The target is a ThiamineS protein from Pseudomonadota.

Target sequence: MPRLTIAPNLRRHVDCPPLQLDGGTVGEVLRAAWQHSPRLQGYVLDEQGAVRQHVMVFVNGQRIHDRLGLSDAVAPADEVQIFQALTGG

Starting nanobody, with residues numbered sequentially along the chain: QVQLVESGGGLVQAGGSLRLSCAASGITDSIFNEGWYRQAPGKERELVAGIIIIFGYAYYADSVKGRFTISRDNAKNTVYLQMNSLKPEDTAVYYCAAETWDDDDTEYWGQGTQVTVSS

Folding the sequences together gives this model.
Amino acid sequence: MPRLTIAPNLRRHVDCPPLQLDGGTVGEVLRAAWQHSPRLQGYVLDEQGAVRQHVMVFVNGQRIHDRLGLSDAVAPADEVQIFQALTGG
Amino acid sequence: QVQLVESGGGLVQAGGSLRLSCAASGITDSIFNEGWYRQAPGKERELVAGIIIIFGYAYYADSVKGRFTISRDNAKNTVYLQMNSLKPEDTAVYYCAAETWDDDDTEYWGQGTQVTVSS
Repeated sequence: MPRLTIAPNLRRHVDCPPLQLDGGTVGEVLRAAWQHSPRLQGYVLDEQGAVRQHVMVFVNGQRIHDRLGLSDAVAPADEVQIFQALTGG
Repeated sequence: QVQLVESGGGLVQAGGSLRLSCAASGITDSIFNEGWYRQAPGKERELVAGIIIIFGYAYYADSVKGRFTISRDNAKNTVYLQMNSLKPEDTAVYYCAAETWDDDDTEYWGQGTQVTVSS
């Protein structure tokens, strides 16, 4: 099962421990994550369902290509990691 | 637990270049996100550039893309900001900042270094 983690600077806004989630795409993994941490969705996605400009999503250290459709593939051994740019306080 | 010291600021003519350095000391192995902010007189602090250390992934404010480059020397625990094609509007105090895996709510900051770009 893919592993999802969020960086510490996101965790100050949303309580989300490391999770093991089902999904074959970024979108599927994230939808499973919303069930665990409902507030995370609004922090990660904008009103159009795209990854917010200051938020970065990686699969195995590679930034995802499809920020709107979230179609990037996720294998069962992959790590999905979400980071935020430095905020300045 | 982490100390940051900036250097490399100064006065430069428009079109010129400067290279800023940020040396980290203390418990540096947990730093995951490091970068630069700036604050001009009468303005709020703004992000300039950062790097996600484990991936070597650099990100930039739109106003500096193509002109500034962030890089890191992992052996020296030092982050660099190469500033090219400098403009008077780049004049500000530049601050190094870092976040660690162990301190969810804390950004560590340096004391800042002045960059002044004359026309």

None of these binders has been made or tested, so every structure and every effect on binding is a prediction.

## Round 1: G35I

G35I, in CDR1, is expected to hurt binding badly. The original glycine only grazes target L86, and with isoleucine the nanobody can no longer be placed reliably on the target. A branched side chain may simply not fit here. The starting design remains the baseline.

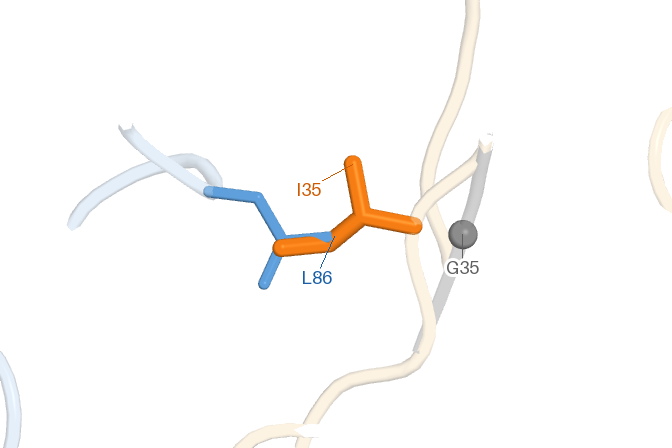
G35I near target L86, with the variant laid onto the earlier design's pose; in the close-ups, the old side chain is gray, the new one orange and target residues blue. The close-ups each come from a single predicted structure, whose polar contacts are dashed; the text counts only contacts that most of the models share.

## Round 2: Y59E

Y59E, in CDR2, ranks far below the baseline and is dropped. The tyrosine rests against target M56 and A85 and hydrogen bonds to the backbone of target L86. The glutamate variant has no dependable binding pose, plausibly because a charged group replaces a ring that covers nonpolar surface.

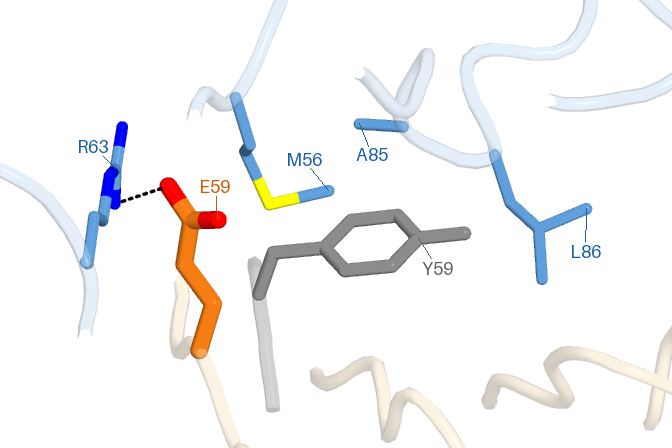
Y59E with target M56, R63, A85 and L86.

## Round 3: Y59Q

Y59Q gives a much poorer predicted binder and is not kept. Glutamine is neutral and can form hydrogen bonds, yet the placement of the nanobody is again uncertain. Negative charge is therefore unlikely to be the whole problem, and the missing ring against target M56 and A85 is a likelier common cause.

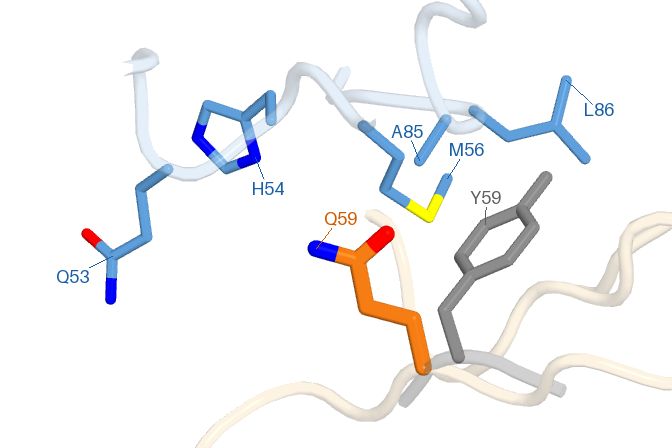
Y59Q with target Q53, H54, M56, A85 and L86.

## Round 4: Y59R

Y59R is expected to reduce affinity sharply, so the tyrosine stays. Arginine offers length and a flat, positively charged tip, but no convincing complex emerges. A flexible, charged chain apparently cannot replace a rigid ring that both lies on target M56 and reaches the target backbone at L86.

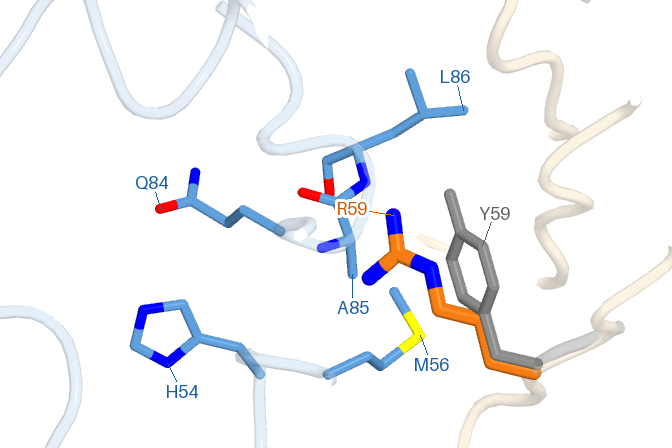
Y59R, laid onto the earlier design's pose, with target H54, M56, Q84, A85 and L86.

## Round 5: Y59D

With Y59D, the design again ranks far lower, and the baseline is unchanged. Aspartate is short and charged, and this variant also lacks a trustworthy pose. Acidic, neutral polar and basic replacements all fare badly, which suggests that the site needs tyrosine's packing, its hydrogen bond or both. These variants cannot separate those contributions.

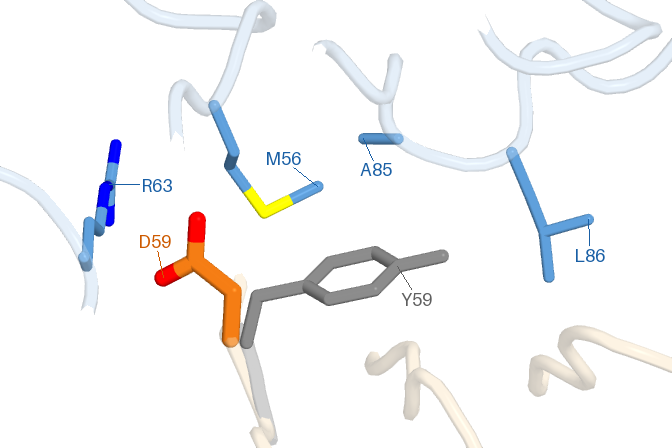
Y59D, laid onto the earlier design's pose, with target M56, R63, A85 and L86.

## Round 6: G35L

G35L makes the nanobody a far poorer predicted binder and is discarded. Like isoleucine, leucine turns a design with a faint contact to target L86 into one with no well-defined complex. Moving the branch point does not help, so the likely issue is bulk, either beside the target leucine or within the nanobody itself.

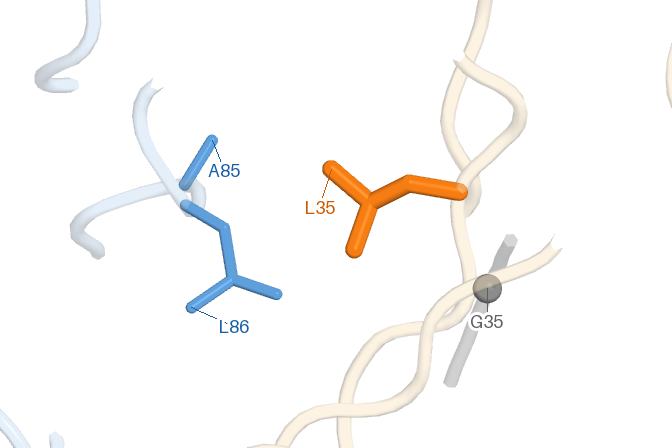
G35L with target A85 and L86.

## Round 7: E99D

E99D, in CDR3, leaves the ranking about the same, and the baseline keeps glutamate. E99 hydrogen bonds to target N9, in a helix, and leans on target N9 and L86. The shorter aspartate preserves the hydrogen bond but gives up the packing, while the backbone of binder D104 gains a hydrogen bond to target R12. The carboxylate may matter more than its exact reach.

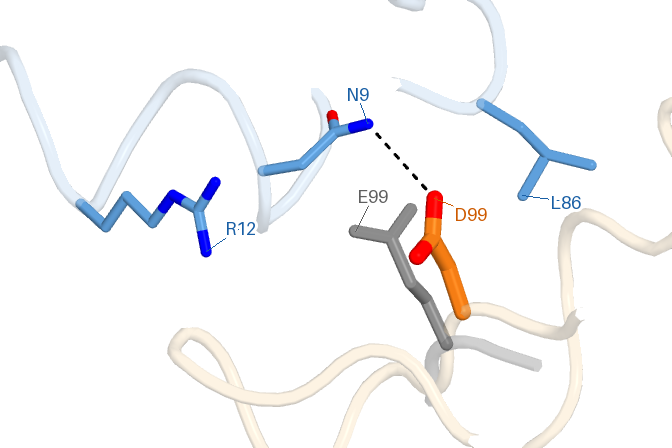
E99D with target N9, R12 and L86.

## Round 8: N33Y

N33Y, in CDR1, is expected to hurt binding and is not carried forward. The asparagine hydrogen bonds to the backbone of target Q84, in a strand, and sits against target L86. With tyrosine, the binding pose becomes uncertain. A small amide suits a close approach to backbone, and a large ring probably cannot reproduce that geometry.

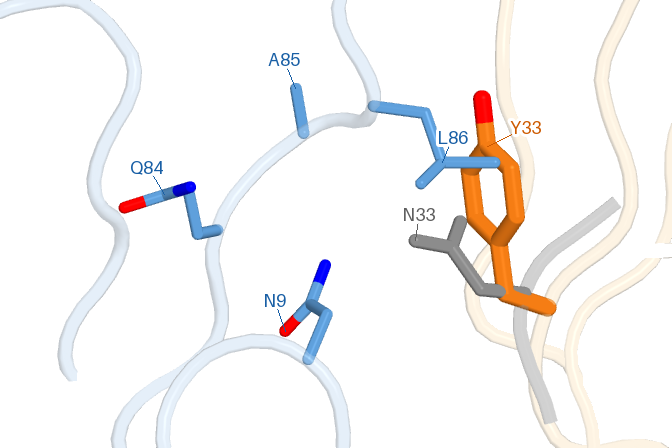
N33Y with target N9, Q84, A85 and L86.

## Round 9: I52F

I52F, in CDR2, ranks lower, so isoleucine stays. I52 lies against target M56 and F83, and phenylalanine extends that contact to target F58, Q84 and A85. Elsewhere, however, binder Y37 loses its hydrogen bond to the target L86 backbone, and binder E107 loses those to the backbone of target T87 and G89. The larger ring may shift the fit enough to loosen the target's C-terminal tail, outweighing the extra packing.

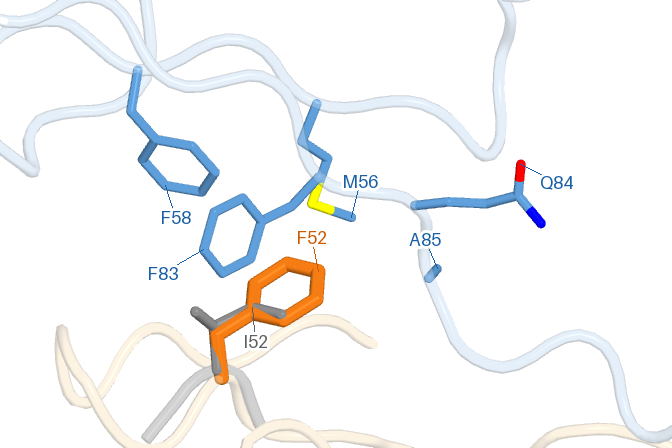
I52F with target M56, F58, F83, Q84 and A85.

## Round 10: E99S

E99S is expected to reduce affinity and is set aside. Serine only brushes target L86, retaining neither glutamate's packing nor its hydrogen bond to target N9. Since aspartate keeps that bond and holds its rank, the loss here plausibly comes from removing an acidic group that can reach the target helix.

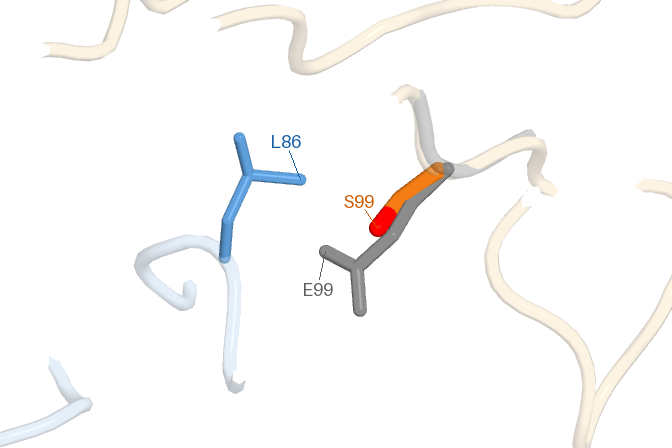
E99S with target L86, the old binder being laid onto the new pose.

## Round 11: E107V

E107V, in CDR3, gives a better predicted binder and becomes the baseline. The glutamate hydrogen bonds to target T87 and to the backbone of target T87 and G89, whereas valine makes only glancing contact with them. Binder E99 now hydrogen bonds to target T87, and binder A97 meets target L86, although binder Y37 loses its bond to the target T87 backbone.

The contacts do not clearly explain the gain. One possibility is that the glutamate's bonds do not repay the cost of stripping water from its charge, especially when E99 can serve the same threonine.

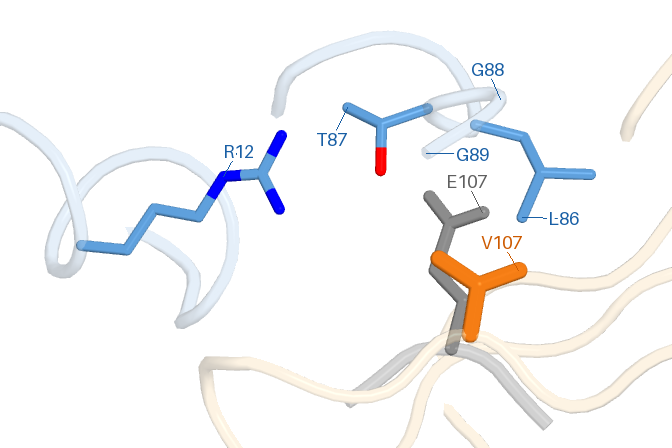
E107V with target R12, L86, T87, G88 and G89.

## Round 12: I54W

I54W, in CDR2, is expected to reduce affinity greatly and is dropped. The isoleucine just skims target Q81 and F83, and tryptophan finds no stable contact at all. Across the interface, binder E99 stops packing against target N9, and binder D104 loses both its contact with target P8 and its salt bridge to target R11. The bulky ring may disturb the loop or the seating of the whole nanobody.

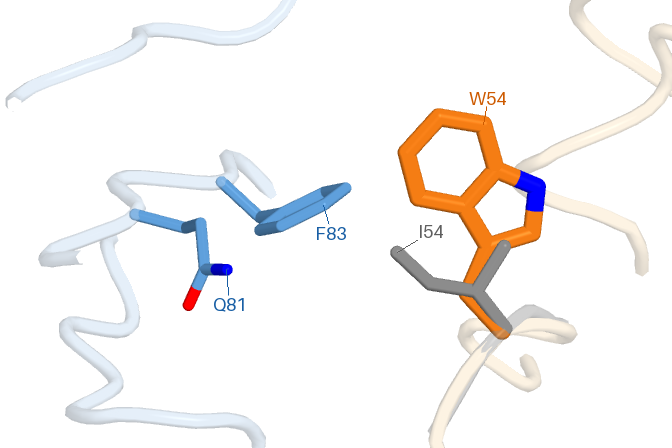
I54W with target Q81 and F83.

## Round 13: Y57F

Y57F, in CDR2, is expected to make little difference, and tyrosine is retained. Both rings lie against target M56, F58 and R63, but only tyrosine hydrogen bonds to the arginine. Removing the hydroxyl costs almost nothing, suggesting that the fit of the ring supplies most of this position's value.

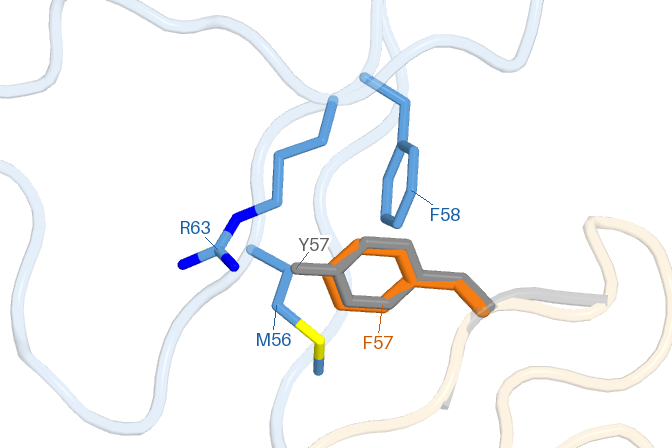
Y57F with target M56, F58 and R63.

## Round 14: F32V

F32V, in CDR1, yields a poorer predicted binder and is not adopted. Phenylalanine spans target A7, P8 and F83, linking the helix region to the strand surface. Valine reaches only target F83, and binder A97 also loses touch with target L86. Hydrophobicity alone seems insufficient without a side chain large enough to cover both surfaces.

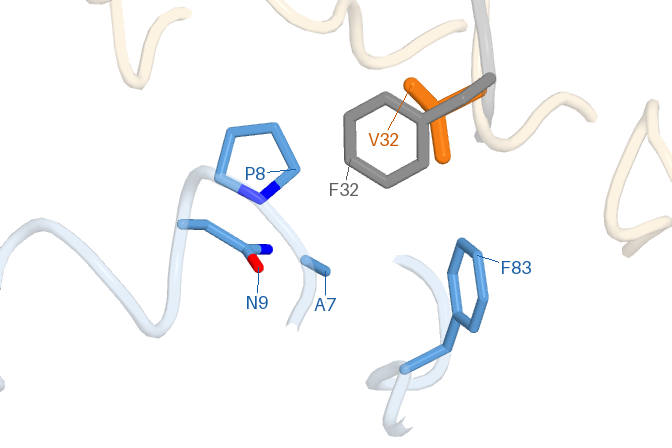
F32V with target A7, P8, N9 and F83.

## Round 15: Y57W

Y57W ranks far lower, leaving the baseline as it is. Tryptophan touches the same target residues as tyrosine, M56, F58 and R63, without the hydrogen bond to the arginine. Phenylalanine also lacks that bond and holds its rank, so the contacts do not account for the drop. The larger indole may fit poorly where a six-membered ring is comfortable.

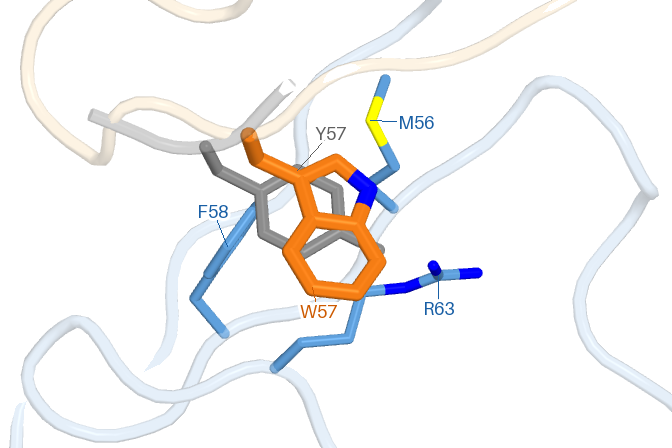
Y57W with target M56, F58 and R63.

## Round 16: E99H

E99H is expected to hurt binding severely, so glutamate remains. Histidine still hydrogen bonds to target N9, but loses the baseline's bond to target T87 and its packing against target N9 and L86. Binder F32 also comes away from target A7 and P8, and binder Y37 trades its backbone bond at target L86 for one at T87.

New contacts, from binder I54 to target F83 and from the binder D102 backbone to target R12, do not compensate. A bond to target N9 is evidently not enough: taken together, the variants at position 99 suggest that a carboxylate suits this spot better than a small hydroxyl or a ring.

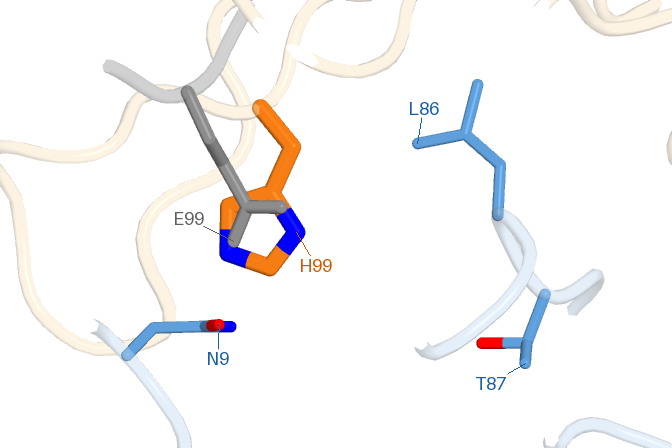
E99H with target N9, L86 and T87.

## Round 17: D104E

D104E, in CDR3, is expected to enhance affinity and joins E107V in the baseline. Aspartate already touches target P8 and forms a salt bridge with target R11. Glutamate keeps both and also packs against the arginine, so its extra methylene probably allows a closer fit along the helix. At the target's tail, binder Y37 exchanges packing on T87 for a hydrogen bond to its backbone, and binder A97 loses contact with target L86.

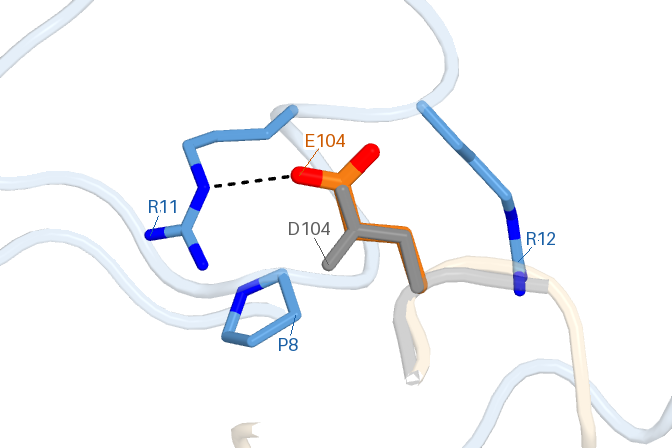
D104E with target P8, R11 and R12.

## Round 18: I54N

I54N ranks lower and is not kept. Asparagine loses isoleucine's light touch on target Q81 and F83 and makes no lasting contact of its own, though binder A97 regains target L86. Since both a large aromatic and a small polar residue do worse, isoleucine may help shape CDR2 or shelter the edge of the interface. Its slight direct contact explains little.

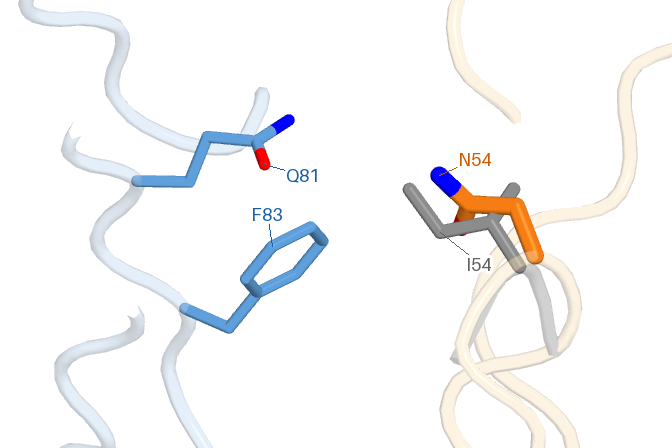
I54N with target Q81 and F83.

## Round 19: F32Y

F32Y is expected to help binding and is carried forward into the baseline. Tyrosine keeps phenylalanine's packing against target A7, P8 and F83, and adds hydrogen bonds to the side chain and backbone of target N9. Binder E99 also picks up a bond to the target T87 backbone. The benefit probably comes from preserving the span that valine lacks while placing a hydroxyl next to available polar partners.

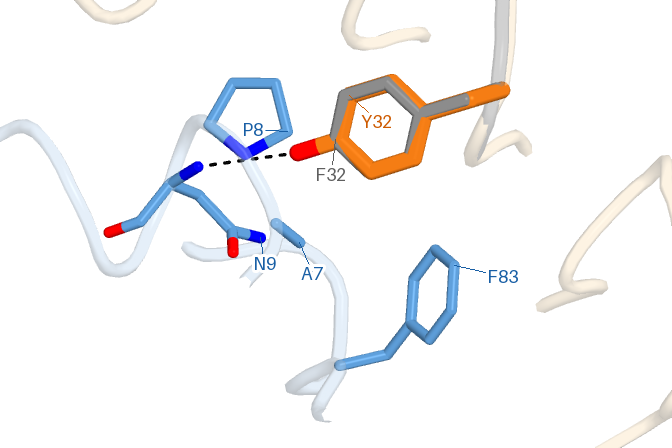
F32Y with target A7, P8, N9 and F83.

## The resulting design

The best design is F32Y+D104E+E107V. It ranks far above the starting nanobody, and its interface is predicted with confidence.

Final sequence: QVQLVESGGGLVQAGGSLRLSCAASGITDSIYNEGWYRQAPGKERELVAGIIIIFGYAYYADSVKGRFTISRDNAKNTVYLQMNSLKPEDTAVYYCAAETWDDEDTVYWGQGTQVTVSS

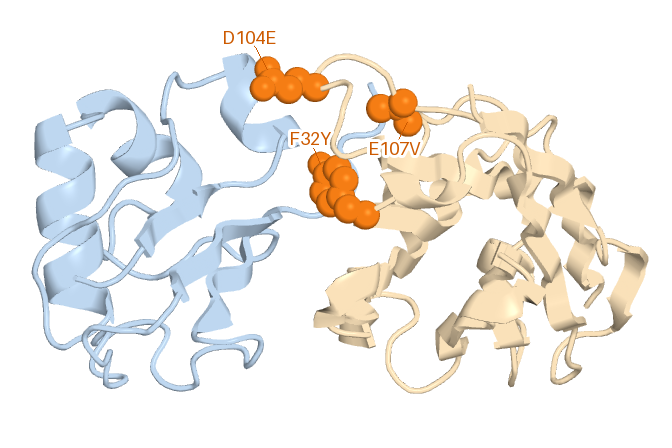
The whole final complex, with the target in pale blue, the binder in pale orange and the side chains that differ from the start as orange spheres.

## What this target wants

On the target's strand surface, around M56, F58 and F83, the predictions favor nonpolar side chains of well-matched size. Binder I52, F55, Y57 and Y59 cover this area, although F55 is never varied. Keep tyrosine at 59, where it also bonds to the target L86 backbone, and isoleucine at 52 and 54. Position 57 accepts tyrosine or phenylalanine.

At the target helix, the predictions favor rings against P8 and acidic groups near N9, R11 and R12. Binder Y32 and W101 each bridge target P8 and F83, with the tyrosine also bonding to target N9. Position 99 does best with a carboxylate, and glutamate there links target N9 to T87. Binder E104 and D105 form salt bridges with target R11 and R12, respectively. W101 and D105 are supported by their contacts alone.

Along the target's Q84 to G89 stretch, the modelled grip relies heavily on backbone hydrogen bonds from binder N33, Y37, Y59 and E99. Framework residues L47 and W109 lie against target L86 and G88, respectively. The predictions favor keeping asparagine at binder position 33 and glycine at 35, and prefer valine to glutamate at 107.

The changes to avoid, on these predictions, are added bulk at binder positions 33, 35, 52, 54 and 57, charged or amide residues at 59, asparagine at 54, a smaller side chain at 32, and loss of the acid at 99. Extra contacts at one position are no guarantee of a gain, and the mutations that fare best keep the target's helix, strand surface and tail engaged together.